# Editing a nanobody against a Pyrococcus horikoshii synthase

The target is the putative 6-carboxy-5,6,7,8-tetrahydropterin synthase of Pyrococcus horikoshii: MTMRYIIKRKIYWTKEFDSSHFLELEYESKCKRIHGHTYKVEVEIEGELNEEGMIFDFTHLSEIVKELDHRLIVSKEWVKEVGDLVIIEKNRKILKVPRDEVVIIDKPNVTAEYLAEWFGERIAENAGSNIKKIKVRIWEDPRSYAEVTFTLEPQGS

The starting binder is a 119-residue nanobody: QVQLQESGGGLVQAGGSLRLSCAASGFTSRIFLMGWYRQAPGKEREFVAAIISDGDTIYADSVKGRFTISRDNAKNTVYLQMNSLKPEDTAVYYCAAATSRGNRVYEYWGQGTQVTVSS

Folding the sequences together gives this model.
């Protein structure tokens, strides 16, 4: 007699990284100042096994964190690249930062919500057809997070 | 009808000096950044120098100590003083500007002025 069951699989991964940022806001807030966080990113990926027997290779997640760690995170919309510097004029400051000390994200602001979305998009760029769902959670401190969920549609359905 | 007009190019012997000017007109927004780029025949356009609205300057390594960028805010004019010129400085020099509201690229370019440095 053979038992029948359905297998559902997911992986979970987490890493901390240290970055700085600021927000562009229409109102007064301390978040408009340059400040740092020890961010925590949590990733949950649901899917089927690929040919190697994995849902997703954890090393790809580590590479995304390496892009962020120990860098100033800025919006693509703020940046002018001049020589080997990134120049930003925002919130009554002019920043002149070496290009290799900055990570430029293609989002209009550097909120936890947009960072979570950006991170998830980087995962999705490397996602095979076996991936069904990507969930990314970004903590700016121990008490609060933003979460974005990607539900991937099968090609040719 | 935004315009950037370069002037001051020409022929000069090695070791000589030239002063380029770039007059900006027709801008309705504050100019955040003005700069100079150059392009030699068969080469890509390269950064030379820039001046930011706060007065700070940025130079390419190849011109540091020889070139000085400055701005006359009353005339909306940027200058490039080029000293100790070398044959490798031979290029068309372009003025560029960006407003304080921005994108990642310079929004405005001049037509260019030829600088030729003979040995």
């Amino acid at each position: 007699m053979t038992m029948r069951y359905i297998i559902k699989r997911k992986i979970y991964w987490t890493k901390e990284f240290d970055s700085s940022h600021f927000l562009e806001l229409e109102y007064e807030s301390k978040c408009k100042r340059i400040h740092g966080h020890t961010y925590k990113v949590e990733v949950e990926i649901e899917g089927e096994l690929n040919e190697e027997g994995m849902i997703f290779d954890f090393t790809h997640l580590s590479e995304i964190v390496k892009e962020l760690d120990h860098r100033l995170i800025v919006s693509k919309e703020w940046v002018k690249e001049v020589g080997d510097l990134v120049i930003i004029e925002k919130n009554r400051k002019i920043l002149k930062v070496p290009r290799d000390e900055v990570v430029i994200i293609d989002k209009p602001n550097v909120t936890a919500e947009y960072l979570a979305e950006w991170f998830g998009e980087r995962i999705a760029e490397n996602a095979g057809s076996n991936i069904k769902k990507i969930k990314v959670r970004i903590w700016e401190d121990p008490r609060s997070y933003a979460e974005v969920t990607f539900t991937l549609e099968p090609q040719g359905s | 009808q935004v315009q950037l007009q370069e002037s001051g190019g020409g022929l000069v012997q090695a070791g000589g000096s030239l002063r380029l000017s770039c007059a900006a007109s027709g801008f309705t927004s504050r100019i955040f950044l003005m700069g100079w780029y150059r392009q030699a025949p068969g080469k890509e356009r390269e950064f030379v120098a820039a001046i930011i609205s706060d007065g700070d300057t940025i130079y390419a390594d190849s011109v540091k100590g020889r070139f000085t960028i400055s701005r006359d805010n009353a005339k909306n004019t940027v200058y490039l003083q080029m000293n100790s010129l070398k044959p490798e400085d031979t290029a068309v020099y372009y003025c560029a500007a960006a407003t304080s509201r921005g994108n990642r690229v310079y929004e405005y370019w001049g037509q260019g002025t030829q600088v030729t440095v003979s040995s």

The site lies mostly on the target's strands, where hydrophobic Val82, Leu85, Ile87 and Ile94 sit among charged Lys80, Glu81, Glu89 and Lys96. The nanobody meets it with its three binding loops, CDR1, CDR2 and CDR3, and with framework Phe47. Numbering runs sequentially along each chain rather than by an antibody scheme.

Every structure and effect on binding here comes from computation, not experiment. Each variant is compared with the parent sequence, meaning the best design so far.

## F32L+Y106F+E107D

Q: Could you say whether F32L+Y106F+E107D is favourable for binding?

A: Yes, it is predicted to be favourable, and it becomes the parent sequence. In CDR3, Phe106 packs against target Val82, which tyrosine only grazes. Asp107 forms a salt bridge with target Lys80, whereas the longer glutamate has no steady partner. Binder Arg101 also gains a backbone hydrogen bond to Lys80. In CDR1, the smaller Leu32 keeps target Glu89 but gives up Lys80, Ile87 and Ile94. The CDR3 gains may outweigh that lost packing, though no edit is tested alone.

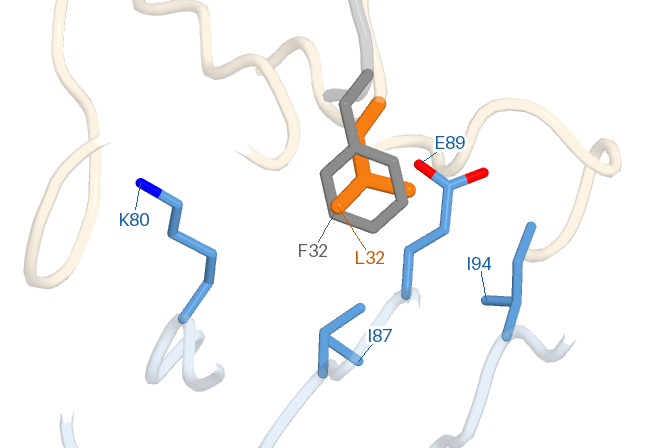
F32L beside target Lys80, Ile87, Glu89 and Ile94, with the old side chain gray, the new one orange and target residues blue. Here and below, any dashes link polar atoms that lie close in one sampled model; the text goes by what most predictions agree on, which may be fewer bonds.

## R101Y+V105Y

Q: True or false: R101Y+V105Y makes the nanobody a weaker binder.

A: True, predicted binding is far weaker, and the parent sequence stays. In the parent's CDR3, Arg101 makes a backbone hydrogen bond to target Lys80, which Val105 only brushes. With two tyrosines, the nanobody cannot be placed reliably on the target, so contacts cannot explain the drop.

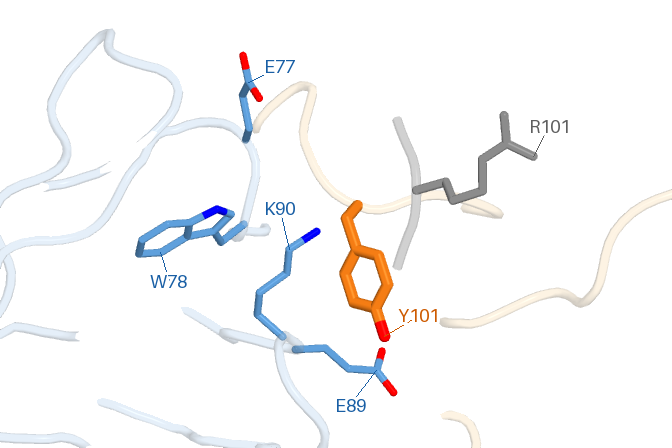
R101Y with target Glu77, Trp78, Glu89 and Lys90.

## R101G+V105Y

Q: Would R101G+V105Y disrupt binding?

A: No, it enhances modelled binding, and both edits carry forward. Gly101 keeps the backbone hydrogen bond to target Lys80, which requires no binder side chain. Tyr105 reaches further than valine and packs against target Glu81. Binder Arg104 joins it there, and Thr99 adds a backbone hydrogen bond to Lys80. This variant differs from the previous one only at 101, which implicates Tyr101 in that setback. Perhaps the loop accommodates glycine or flexible arginine more easily than a rigid ring.

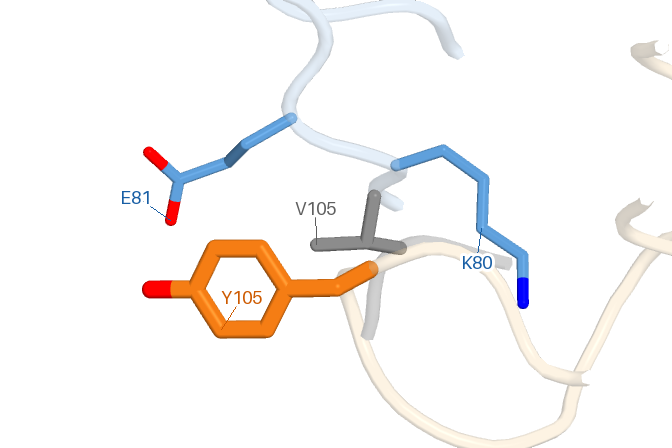
V105Y with target Lys80 and Glu81.

## S53Y+S100R

Q: Suppose someone swaps in S53Y+S100R. Is that an upgrade for binding?

A: No, it is a predicted downgrade and is set aside. Both serines make only glancing contact. In their place, CDR2's Tyr53 rests on target Ile94, and CDR3's Arg100 forms a salt bridge with target Glu89. However, Arg100 also approaches the target's positive Lys90, while binder Arg30 loses its own bridge to Glu89 and Leu33 leaves target Val82. The arginine may merely trade one bridge for another while adding repulsion.

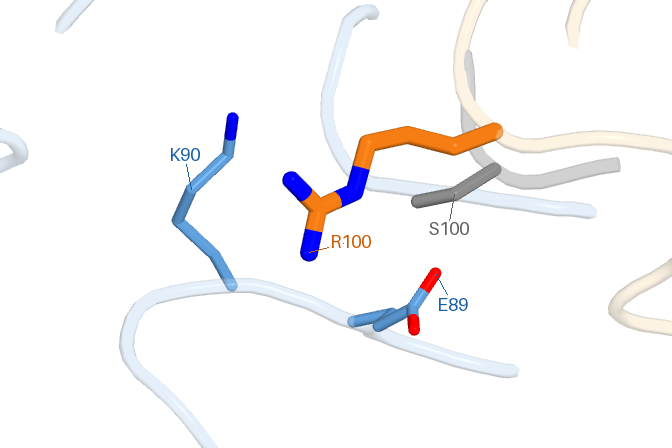
S100R with target Glu89 and Lys90.

## R30H+T99D

Q: Is R30H+T99D a favourable change for binding?

A: Yes, slightly, by prediction, and it becomes the parent sequence. In CDR1, His30 replaces arginine's salt bridge to target Glu89 with a hydrogen bond. In CDR3, Asp99 loses threonine's backbone hydrogen bond to target Lys80. The small benefit may therefore arise elsewhere: binder Asp54 gains a salt bridge to target Lys96, Asp56 packs against that lysine, and Ser100 settles on Glu89. Some packing on target Ile87 is lost.

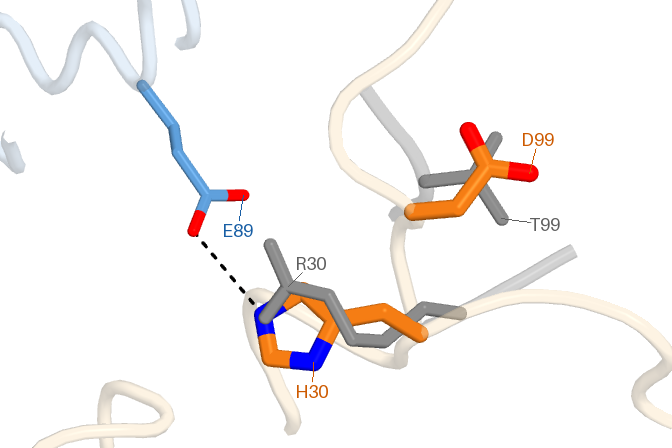
R30H+T99D with target Glu89.

## H30R+S100R

Q: True or false: H30R+S100R weakens binding.

A: True, computed binding weakens, so neither edit is kept. Arg100 adds a salt bridge to serine's packing on target Glu89, but Arg30 loses histidine's hydrogen bond and finds no steady partner. The two arginines may compete for one carboxylate. Binder Ile52, Asp54 and Asp56 also lose contacts with target Lys96.

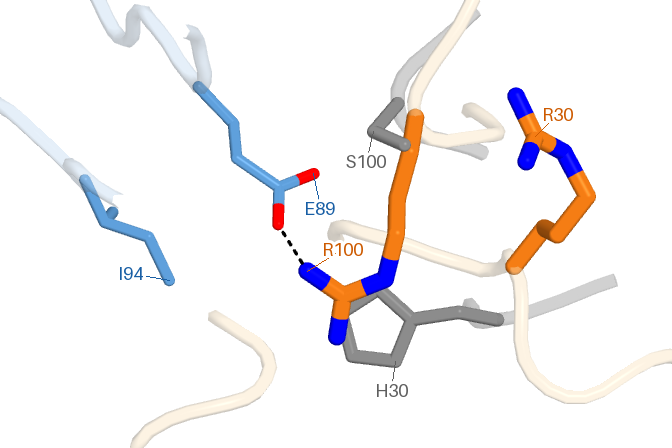
H30R+S100R with target Glu89 and Ile94.

## I58F+S100Y

Q: Would I58F+S100Y disrupt binding?

A: Yes, predicted binding is severely disrupted, and the parent sequence stands. In CDR2, Ile58 lies against target Val82 and Leu85. The larger Phe58 keeps Leu85 but exchanges Val82 for Ile87 and Lys96. Tyr100 gains a hydrogen bond to target Glu89 as binder His30 loses its own. Either ring might unsettle the fit, but these exchanges do not clearly explain so large a drop.

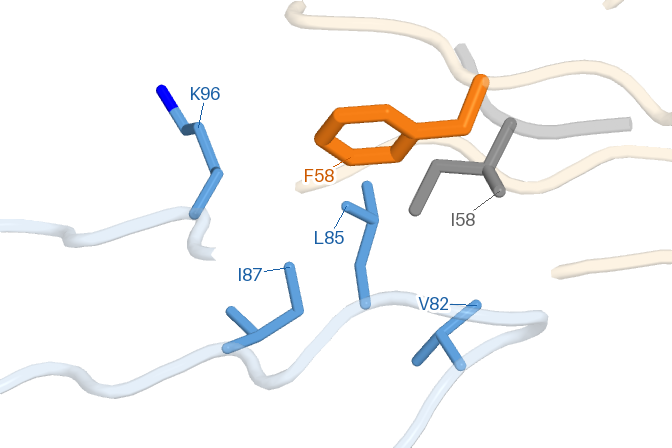
I58F with target Val82, Leu85, Ile87 and Lys96.

## D54I+A98Q+Y105E

Q: Suppose D54I+A98Q+Y105E is swapped in. Would that upgrade binding?

A: No, it is a large predicted downgrade and is discarded. In the parent sequence, Asp54 touches target Ile94 and pairs with Lys96, Ala98 sits against target Lys80, and Tyr105 against target Glu81. The variant has no trustworthy modelled arrangement, so chemistry offers only guesses: isoleucine cannot form the salt bridge, glutamine may crowd Lys80, and glutamate may repel Glu81.

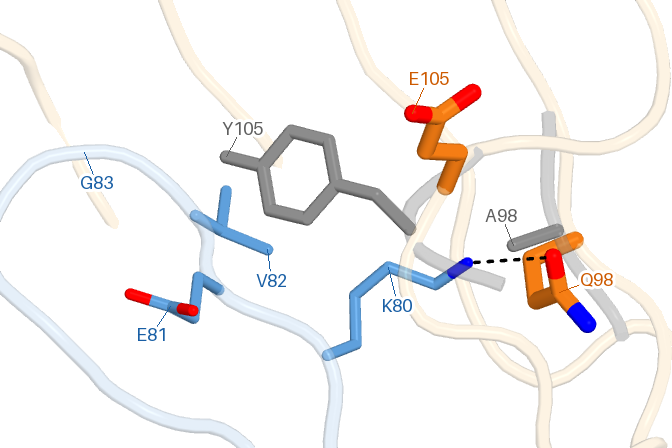
A98Q+Y105E with target Lys80, Glu81, Val82 and Gly83.

## I52V+I58Q+Y105F

Q: Could you say whether I52V+I58Q+Y105F favours binding?

A: No, the prediction is unfavourable, and the edits are dropped. In CDR2, the shorter Val52 loses packing on target Lys96 and only skims Ile87 and Ile94. Polar Gln58 keeps target Leu85 but loses Val82. Phe105 preserves packing on target Glu81 and adds a backbone hydrogen bond to Lys80, so the thinner CDR2 packing seems the likelier cost.

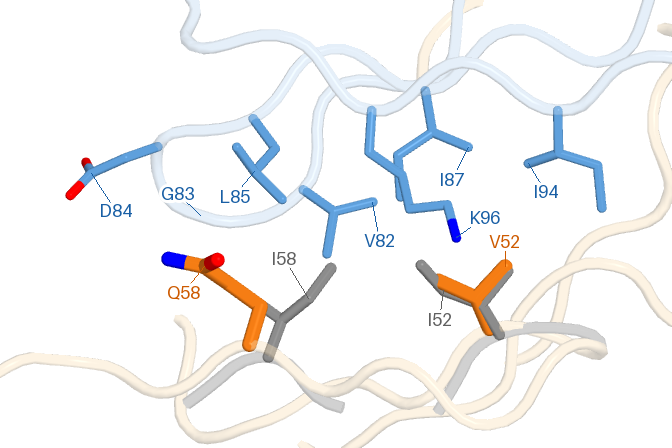
I52V+I58Q with target Val82, Leu85, Ile87, Ile94 and Lys96.

## H30R+Y105V

Q: True or false: H30R+Y105V gives a weaker binder.

A: True, it is expected to bind more weakly and is not kept. Arg30 restores a salt bridge to target Glu89, and Val105 still contacts target Glu81. Although packing on target Ile87 increases, binder Leu33, Asp54 and Ala98 lose contacts with target Val82, Lys96 and Lys80, respectively. Those indirect losses may outweigh the restored bridge.

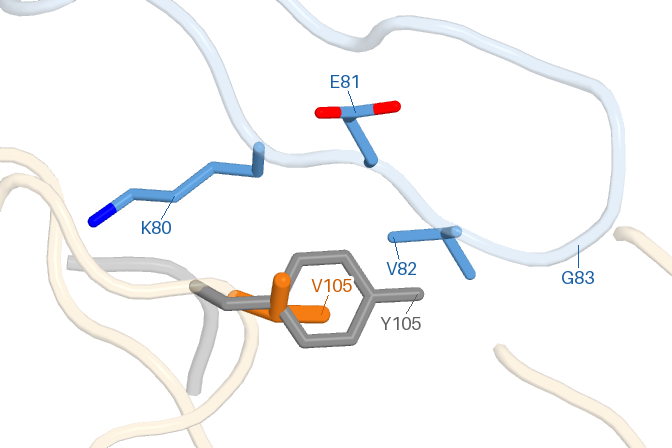
Y105V with target Lys80, Glu81, Val82 and Gly83.

## H30N+D56Q+Y105L

Q: Would H30N+D56Q+Y105L disrupt binding?

A: Yes, modelled binding suffers, leaving the parent sequence in place. Asn30 loses the hydrogen bond to target Glu89. In CDR2, neutral Gln56 cannot keep aspartate's salt bridge to target Lys96, and the bridge from binder Asp54 goes too. Leu105 trades packing on target Glu81 for a backbone hydrogen bond to Lys80. Losing both bridges plausibly contributes.

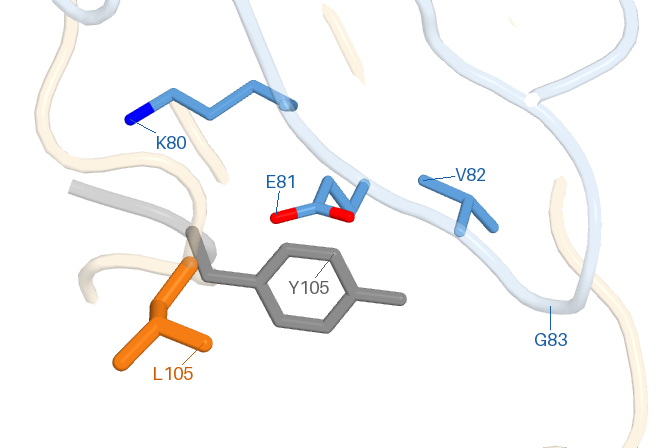
Y105L with target Lys80, Glu81, Val82 and Gly83.

## H30R+L32F+Y105V

Q: Suppose someone introduces H30R+L32F+Y105V. Is that an upgrade?

A: No, it is a computed downgrade and is not adopted. Phe32 extends leucine's contact with target Glu89 to Ile87 and Ile94, and Arg30 pairs with Glu89. Val105 leaves target Glu81 for a backbone hydrogen bond to Lys80. Binder Asp54 again loses its bridge to target Lys96, and binder Asp61 nears the like-charged target Asp84. The added aromatic packing does not rescue H30R+Y105V.

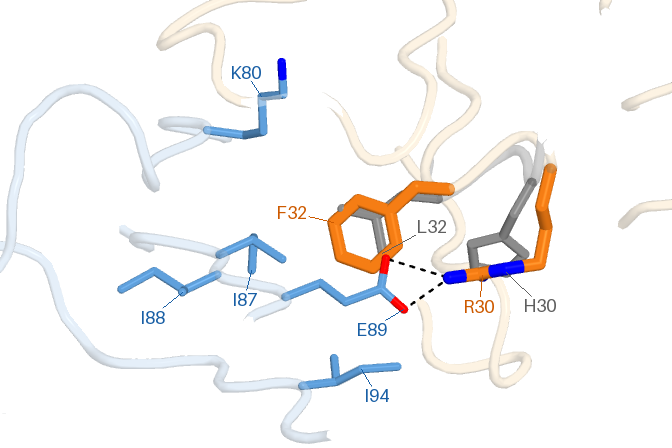
H30R+L32F with target Lys80, Ile87, Glu89 and Ile94.

## S100R+N103H

Q: Is S100R+N103H favourable for binding?

A: No, it is predicted to be unfavourable, and the parent sequence remains. Arg100 replaces serine's packing on target Glu89 with a salt bridge. In CDR3, His103 reaches target Lys76 and Val79, whereas asparagine has no stable contact. Yet binder Ile52, Asp54 and Asp56 lose contacts with target Lys96, suggesting that gains in one loop come at another's expense.

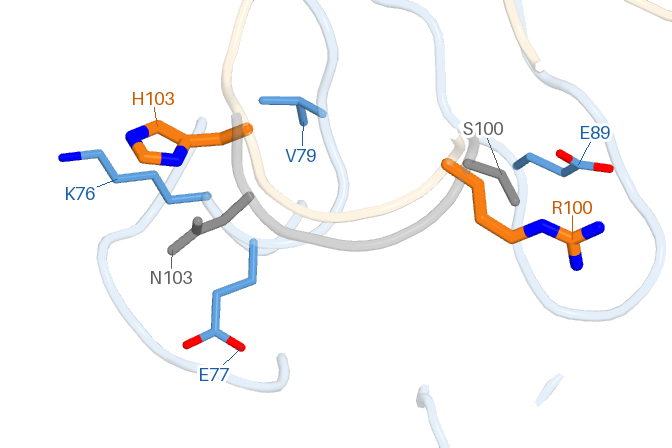
S100R+N103H with target Lys76, Glu77, Val79 and Glu89.

## N103G+Y105L

Q: True or false: N103G+Y105L weakens binding to the target.

A: True, predicted binding is weaker, and neither edit carries forward. Gly103 gains a hydrogen bond between its backbone and that of target Glu77, and Leu105 keeps the packing on target Glu81. However, binder Ser100 loses its packing on target Glu89, and binder Asp61 approaches target Asp84. Repulsion or a floppier loop may offset the new bond.

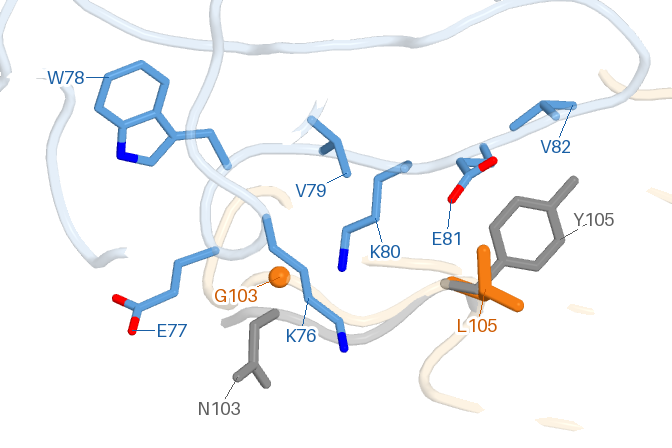
N103G+Y105L with target residues Lys76 through Val82.

## What this target wants

The best design combines R30H+F32L+T99D+R101G+V105Y+Y106F+E107D. It is predicted to bind far better than the start, with moderate confidence in its modelled interface.

Its sequence is: QVQLQESGGGLVQAGGSLRLSCAASGFTSHILLMGWYRQAPGKEREFVAAIISDGDTIYADSVKGRFTISRDNAKNTVYLQMNSLKPEDTAVYYCAAADSGGNRYFDYWGQGTQVTVSS

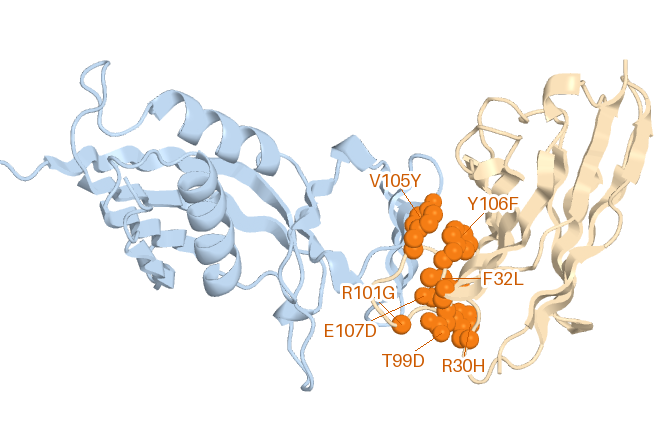
The whole final complex, with the target pale blue, the binder pale orange and side chains that differ from the start as orange spheres.

The predictions favour hydrophobic cover for target Val82, supplied by binder Leu33, Phe47, Ile58 and Phe106. They also favour acidic partners for the target's lysines: Asp54 and Asp56 for Lys96, supported by Ile52, and Asp107 for Lys80, beside small Ala98 and Gly101. Binder Tyr105 lays a ring against target Glu81, while polar His30 and Ser100 join Leu32 at target Glu89.

The clearest thing to avoid is tyrosine at binder position 101. Variants also fare worse when they put arginine or tyrosine at 100, or replace His30, Ile58, Tyr105 or either CDR2 aspartate, though these edits always come with others. Above all, the predictions favour preserving the contacts around target Val82 and Lys96 over adding a salt bridge to Glu89.